Designing a nanobody against competence protein ComK

The target is competence protein ComK from an unclassified Ammoniphilus, possibly a single domain of it: MAAEPILVKDRGEATRLILFDEEKILPYTTHRFVNQLFQLFFLDLVSIQQYVQERISKKQLLPIPISPQQVIFPLRKQSHDELRTRGFLWVMHRQIDQVSSFRAKMNHSEIVLLNGQRILVPYTARFVQQQIRDSYYIEFCFQHTPLQFPQSLRPSLSGQAIAAAPTELQVELLRIAESIRKYASR

The starting nanobody, numbered sequentially along its chain, is: DVQLVESGGGLVQPGGSLRLSCAASGRTLSIYAVGWFRQAPGKAREFVVAISASGITKDAVSLEGRFTISRDNAKNTVYLQINSLRPEDTAVYYCASGRVFFRRLLGNPGAYSYWGQGTLVTVSS

Predicted structure:
């Protein structure tokens, strides 16, 4: 999974969602998508963020474990002084094949996903590789906290304050979350 | 580490209300989930209500919303408001705290690392 902020003509900021075997354009920001994804996985983000900060001693660009084998981490898509999109790129660490320097732009690198998709980011390859190493370290730490993993940790709409029938958006987000869970072991 | 002290238990008539307090010392509760559990004589301990570090609550469905949890991080204290008390609510009430990453685990006593000694609530005419 990668969730890339994009601009869509006549619609503004949207999300290009890259899954293993499909790609979708979502009519909302990566921030909104990721927050809804966290809700579907029942994350207590305060507890998780504090846990991560204790382990890797940084306050920004925190990798977020959403399951025993699934960690997503944020990167800025565009440099601060260009301000074309405000959203972060979110990438699942285990979906990255390689990262290489992008020779045509200083301090840029290209993330190559396992499905062959390529994402240009305004970071050096060394910086991106460090974020990936942090994500693998957090995965390791998280897997060694066994009291936190019930036998079935499926995404669900249960526990939300909304009692109404699920919207088409909520149903689609649930399908996407189940797809992410299904392909985590790859 | 965290030490938890419950207070506010006592004898109450059916239909009455009671407020239990759980005061913590040693560490702040701001990064911990806090749960209330109860145990009647001769019965298994049962989940009552909990609040996550992010402030999300979960209650036992069988209790029909009569139990309300709130958190005051400035006082390092969690409260349990019990309304419409019934004789079957008679139990020792325990406060527990733990780092709970997933809200589905709020009802699981195994997710909690620190436990108070309990406070007795008796509902009798």
């Amino acid at each position: 999974m990668a969730a890339e902020p994009i601009l869509v003509k006549d619609r503004g900021e949207a999300t290009r969602l890259i899954l293993f075997d499909e790609e979708k354009i979502l009519p909302y920001t990566t921030h909104r998508f990721v927050n809804q994804l966290f809700q579907l996985f029942f994350l207590d983000l305060v507890s998780i963020q504090q846990y991560v900060q204790e382990r890797i001693s940084k306050k920004q660009l925190l990798p977020i474990p959403i399951s025993p084998q699934q960690v997503i981490f944020p990167l800025r898509k565009q440099s601060h002084d260009e301000l074309r999109t405000r959203g972060f790129l979110w990438v699942m660490h285990r979906q990255i094949d390689q990262v290489s320097s992008f020779r045509a732009k200083m301090n840029h690198s290209e993330i190559v996903l396992l499905n062959g998709q390529r994402i240009l980011v305004p970071y050096t390859a060394r910086f991106v590789q460090q974020q990936i190493r942090d994500s693998y370290y957090i995965e390791f730490c998280f897997q060694h906290t066994p009291l936190q993993f019930p036998q079935s940790l499926r995404p669900s709409l249960s526990g939300q304050a909304i009692a109404a029938a699920p919207t088409e958006l909520q149903v689609e987000l649930l399908r996407i979350a189940e797809s992410i869970r299904k392909y985590a072991s790859r | 580490d965290v030490q938890l002290v419950e207070s506010g238990g006592g004898l109450v008539q059916p239909g009455g209300s009671l407020r239990l307090s759980c005061a913590a010392s040693g560490r702040t509760l701001s990064i911990y989930a806090v749960g209330w559990f109860r145990q009647a004589p001769g019965k298994a301990r049962e989940f009552v209500v909990a609040i996550s570090a992010s402030g999300i609550t979960k209650d036992a469905v069988s209790l029909e919303g009569r139990f309300t949890i709130s958190r005051d991080n400035a006082k390092n204290t969690v409260y349990l408001q019990i309304n419409s008390l019934r004789p079957e609510d008679t139990a020792v009430y325990y406060c527990a705290s733990g780092r709970v990453f997933f809200r589905r685990l709020l009802g699981n006593p195994g997710a909690y690392s620190y436990w108070g000694q309990g406070t007795l609530v008796t509902v009798s005419s």

Every structure here, and every judgment that a change raises, lowers or preserves binding, is computed rather than measured.

We begin with Ser54 to Asp, in the binder's CDR2. The serine hydrogen-bonds to the target's Asp44 and rests against Val46. For the complex, this replacement is predicted to be strongly affinity-reducing. No reliable binding pose emerges, plausibly because a hydroxyl that suits Asp44 gives way to a second negative charge. We keep the starting sequence as the working design.

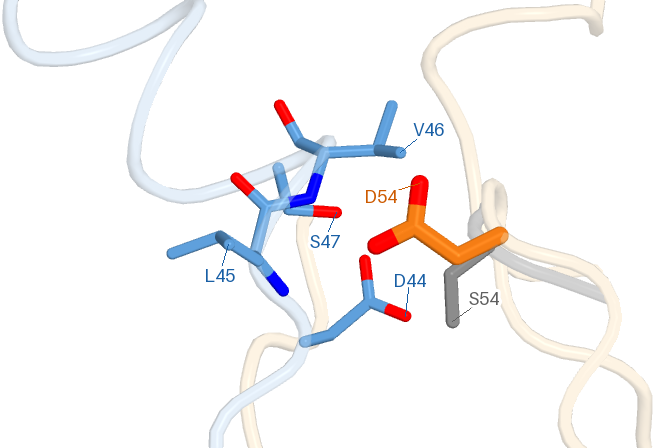
Ser54 to Asp overlaid on the starting pose near Asp44 and Val46, with the old side chain gray, the new one orange and target residues blue. These views use one predicted model apiece and draw its polar contacts as dashes; the text counts only contacts that most of the models share.

In CDR3 we try Phe102 to Leu. The phenylalanine lies against the target's Leu43, Ile66, Phe142, Phe149 and Leu153. Computationally, this variant binds more favorably than the working design. Leucine gives up Ile66 and Phe142 and picks up Phe42 and Gln148, while the binder's Arg104 loses a hydrogen bond to the backbone of target Arg154. A smaller hydrophobic group may settle more easily here. We carry Leu102 forward.

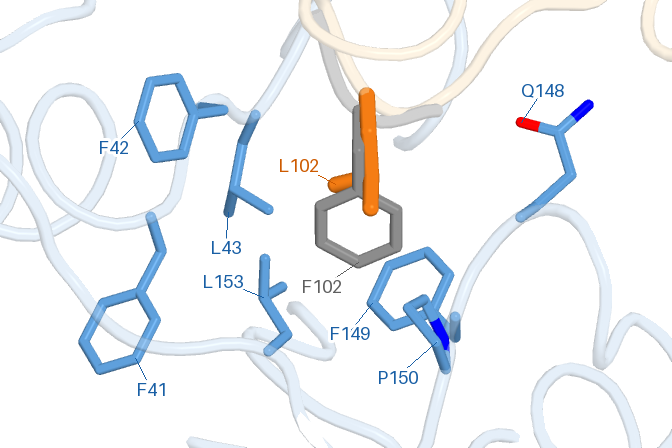
Phe102 to Leu, with target Phe42, Leu43, Phe149 and Leu153.

Next door is Arg103 to Tyr. The arginine hydrogen-bonds to the backbone of target Gln39 and Gly159, and meets Phe42 through both packing and a main-chain hydrogen bond. The prediction classes this variant as affinity-enhancing. Tyrosine loses the Gly159 bond in this model, keeps the others and adds contact with Leu43. Its ring probably suits these nonpolar neighbors while still offering a hydrogen-bond donor. Tyr103 joins the working design.

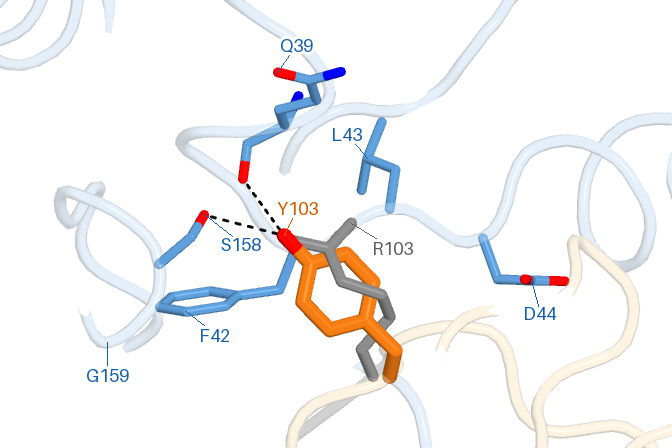
Arg103 to Tyr, with target Gln39, Phe42, Leu43 and Gly159.

With that tyrosine present, we try Leu102 to Phe. The leucine now touches the target's Leu43, Phe149, Pro150 and Leu153. Restoring the ring probably impairs binding, according to the model. Phenylalanine keeps those partners and adds Gln148, and the binder's Ser52 and Leu105 gain contacts, but its Phe101 loses touch with target Phe149. The ring may crowd its neighbor. Leucine stays.

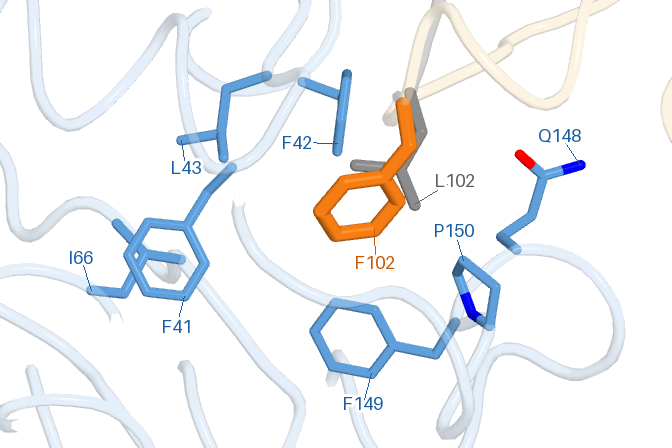
Leu102 to Phe, with target Leu43, Gln148, Phe149 and Pro150.

That brings us to Phe101 to Arg. This CDR3 ring sits among the target's Ser47, Ile48, Tyr51, Phe142, Gln148 and Phe149, and its backbone bonds to that of Asp44. The computed result is a large regression from the working design. The variant has no dependable pose, likely because a charged group is costly to bury in such a nonpolar pocket. We keep Phe101.

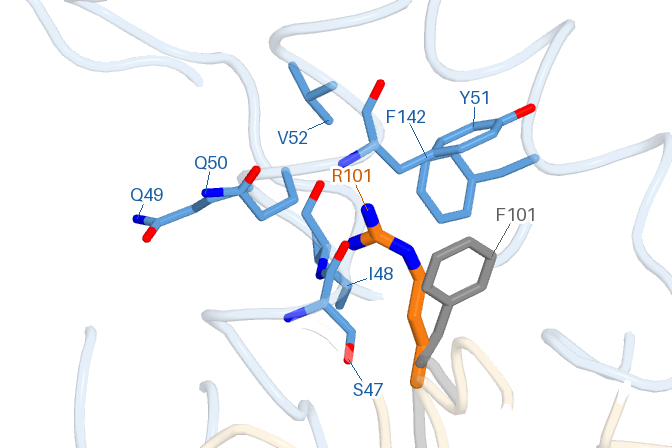
Phe101 to Arg overlaid on the working design's pose, with target Ile48, Tyr51 and Phe142.

One position earlier comes Val100 to Thr. The valine contacts the target through a backbone hydrogen bond to Ser47. In the complex, this is predicted to be a sharply affinity-reducing change. The model cannot place the variant confidently. Threonine has a similar shape and could make the same backbone bond, so the contacts don't explain the result. Valine remains.

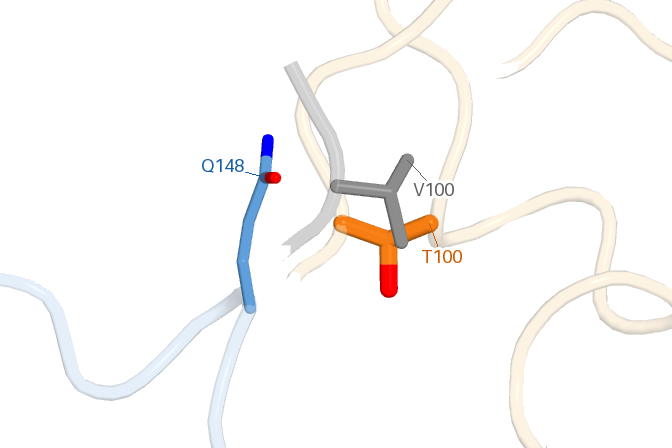
Val100 to Thr, with target Gln148.

Now consider Phe101 to Glu, again replacing the ring that lies against the target's Ile48, Tyr51, Phe142 and Phe149. Computationally, this binder fares far worse than the working design. Again there is no trustworthy pose. With both signs of charge disfavored, the pocket appears to need a nonpolar occupant, and we discard the glutamate.

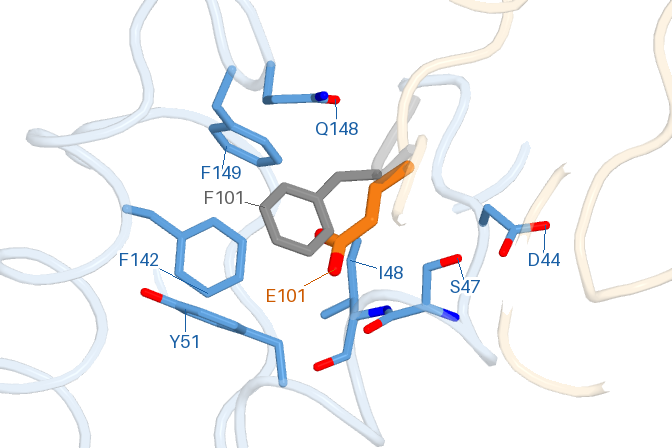
Phe101 to Glu overlaid on the working design's pose, with target Ile48, Tyr51, Phe142 and Phe149.

At the same site, Phe101 to Leu puts an aliphatic side chain among those target residues. This variant comes out as affinity-lowering in the prediction, though less severely than the charged ones. Leucine holds the Asp44 bond and most of the packing, and adds a backbone hydrogen bond to Gln148, but misses Phe149. It seems to fill the pocket less completely, and phenylalanine stays.

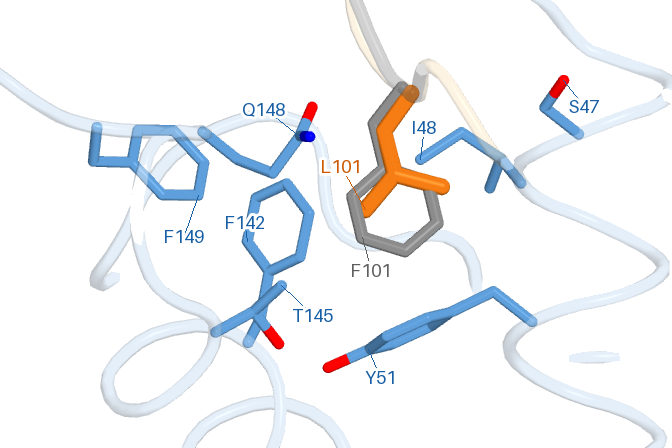
Phe101 to Leu, with target Ile48, Tyr51, Phe142, Gln148 and Phe149.

Farther along CDR3 is Arg104 to Phe. The arginine leans on the target's Phe42 and Leu153. By the calculation, this replacement probably makes no real difference to binding. The ring keeps both contacts and adds Pro150, which suggests that the charge is dispensable and that extra contact alone need not help. The working design retains Arg104.

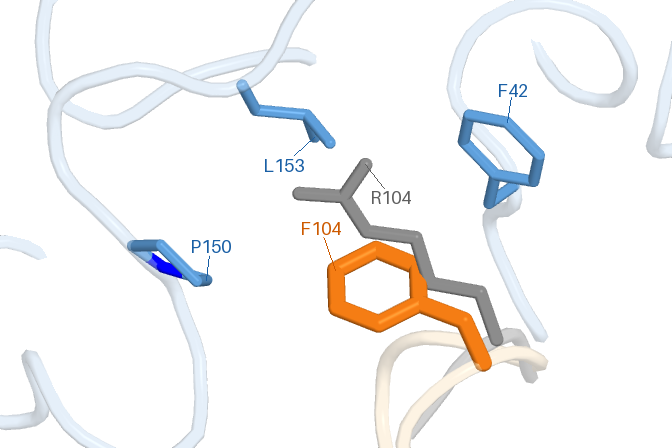
Arg104 to Phe, with target Phe42, Pro150 and Leu153.

Back in CDR2, we try Ala53 to Glu. The alanine's methyl group touches the target's Val46. Here the prediction is a steep step down from the working design. No convincing pose is found. Glutamate may be too large for the space, and it would bring negative charge near the target's Asp44. We keep alanine.

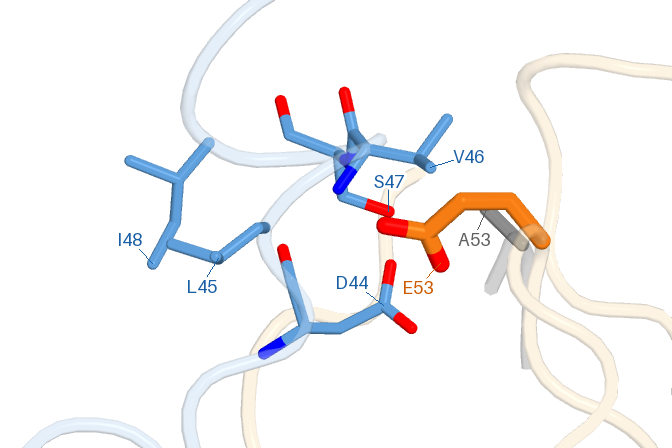
Ala53 to Glu overlaid on the working design's pose, with target Asp44, Val46 and Ser47.

Beside it comes Ser54 to Asn, at the serine that bonds to target Asp44 and contacts Val46. For the bound pair, this replacement is expected to reduce affinity greatly. The pose is again uncertain. Since asparagine is neutral, repulsion cannot be the whole story at this position; serine's small size and hydroxyl geometry probably matter. Ser54 stays.

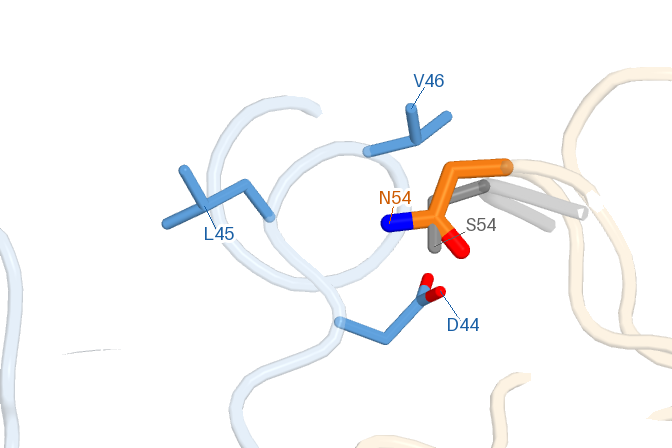
Ser54 to Asn overlaid on the working design's pose, with target Asp44 and Val46.

Then we have Ala53 to His, again replacing the methyl group against target Val46. Computationally, this variant binds much less favorably than the working design. It too lacks a reliable pose. Histidine and glutamate differ in chemistry but both outsize alanine, so limited room is the likeliest shared explanation. Ala53 remains.

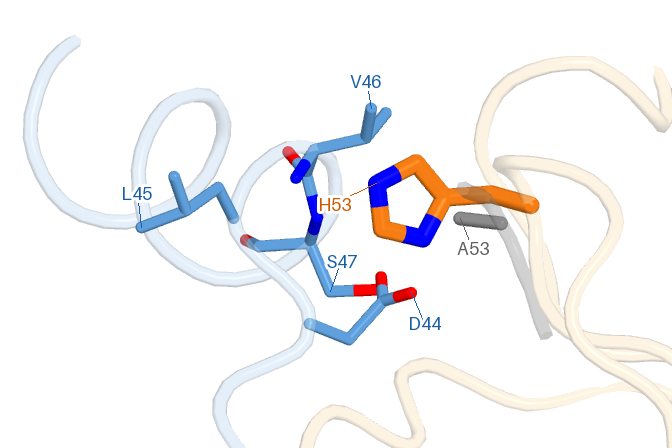
Ala53 to His overlaid on the working design's pose, with target Asp44, Val46 and Ser47.

Returning to CDR3, we try Tyr103 to Met. The tyrosine packs against the target's Phe42 and Leu43 and hydrogen-bonds to the backbones of Gln39 and Phe42. The model rates this variant as affinity-lowering. Methionine keeps the Phe42 interactions and touches Asp44, to which the binder's Ala53 gains a backbone bond, but Gln39 and Leu43 are lost. Tyrosine's combination of ring and hydroxyl seems to matter, and we retain it.

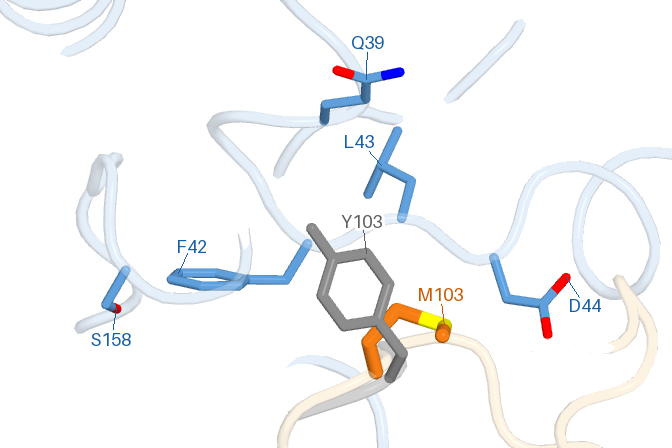
Tyr103 to Met, with target Gln39, Phe42, Leu43 and Asp44.

Next is Leu102 to Thr, where leucine meets the target's Leu43, Phe149, Pro150 and Leu153. This replacement probably impairs binding severely, the calculation says. Threonine touches only Phe42 and Leu153. The binder's Leu105 gains contact with Pro150, but its Arg99 loses a backbone bond to Gln148. A short, polar side chain likely leaves this hydrophobic site underfilled, so we keep leucine.

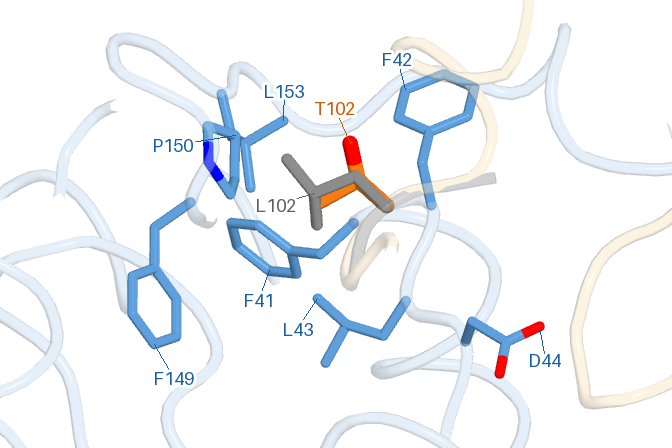
Leu102 to Thr, with target Phe42, Leu43, Phe149 and Leu153.

We turn to Arg104 to Ile, at the arginine resting on target Phe42 and Leu153. The computed outcome is an improvement on the working design. Isoleucine has the same partners, and the binder's Leu102 loses contact with Leu153, so the contacts alone don't account for it. A compact, branched hydrophobe may suit this patch better than a long side chain or a ring. We adopt Ile104.

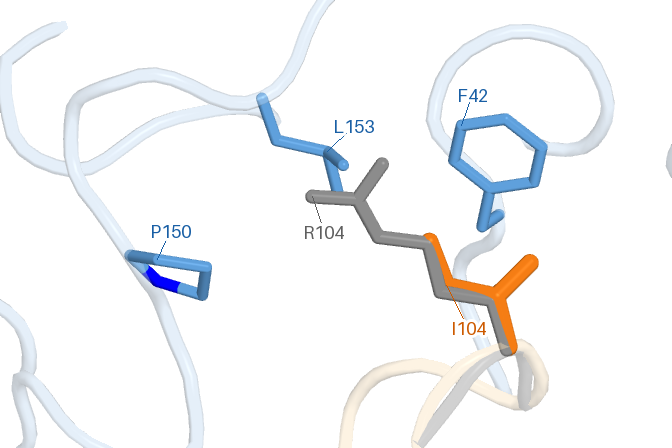
Arg104 to Ile, with target Phe42, Pro150 and Leu153.

The best design overall carries Phe102 to Leu, Arg103 to Tyr and Arg104 to Ile. It has a confidently modelled interface and is predicted to bind far better than the starting nanobody. Its sequence is: DVQLVESGGGLVQPGGSLRLSCAASGRTLSIYAVGWFRQAPGKAREFVVAISASGITKDAVSLEGRFTISRDNAKNTVYLQINSLRPEDTAVYYCASGRVFLYILLGNPGAYSYWGQGTLVTVSS

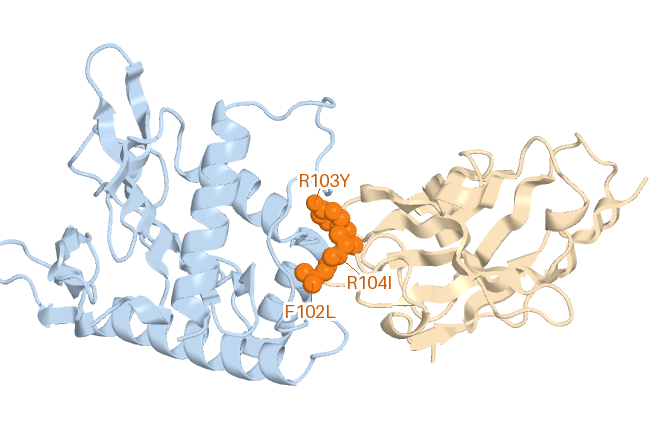
The whole final complex, with the target pale blue, the binder pale orange and the changed side chains as orange spheres.

So what does this target want? The predictions favor a largely hydrophobic stretch of CDR3, held by backbone hydrogen bonds to the target's Phe42, Asp44 and Ser47. They favor phenylalanine at binder position 101, filling the pocket of Ile48, Tyr51, Phe142 and Phe149; a medium aliphatic leucine at 102; tyrosine at 103, combining packing with a bond to Gln39; and isoleucine at 104, against Phe42 and Leu153. The binder's Arg99 forms a salt bridge with target Glu54, though it was never varied. In CDR2, the predictions favor small residues, Ala53 and Ser54, close against the target's Asp44 and Val46. They argue against larger side chains at either of those positions, charge at 101, a ring at 102, and threonine at 100 or 102.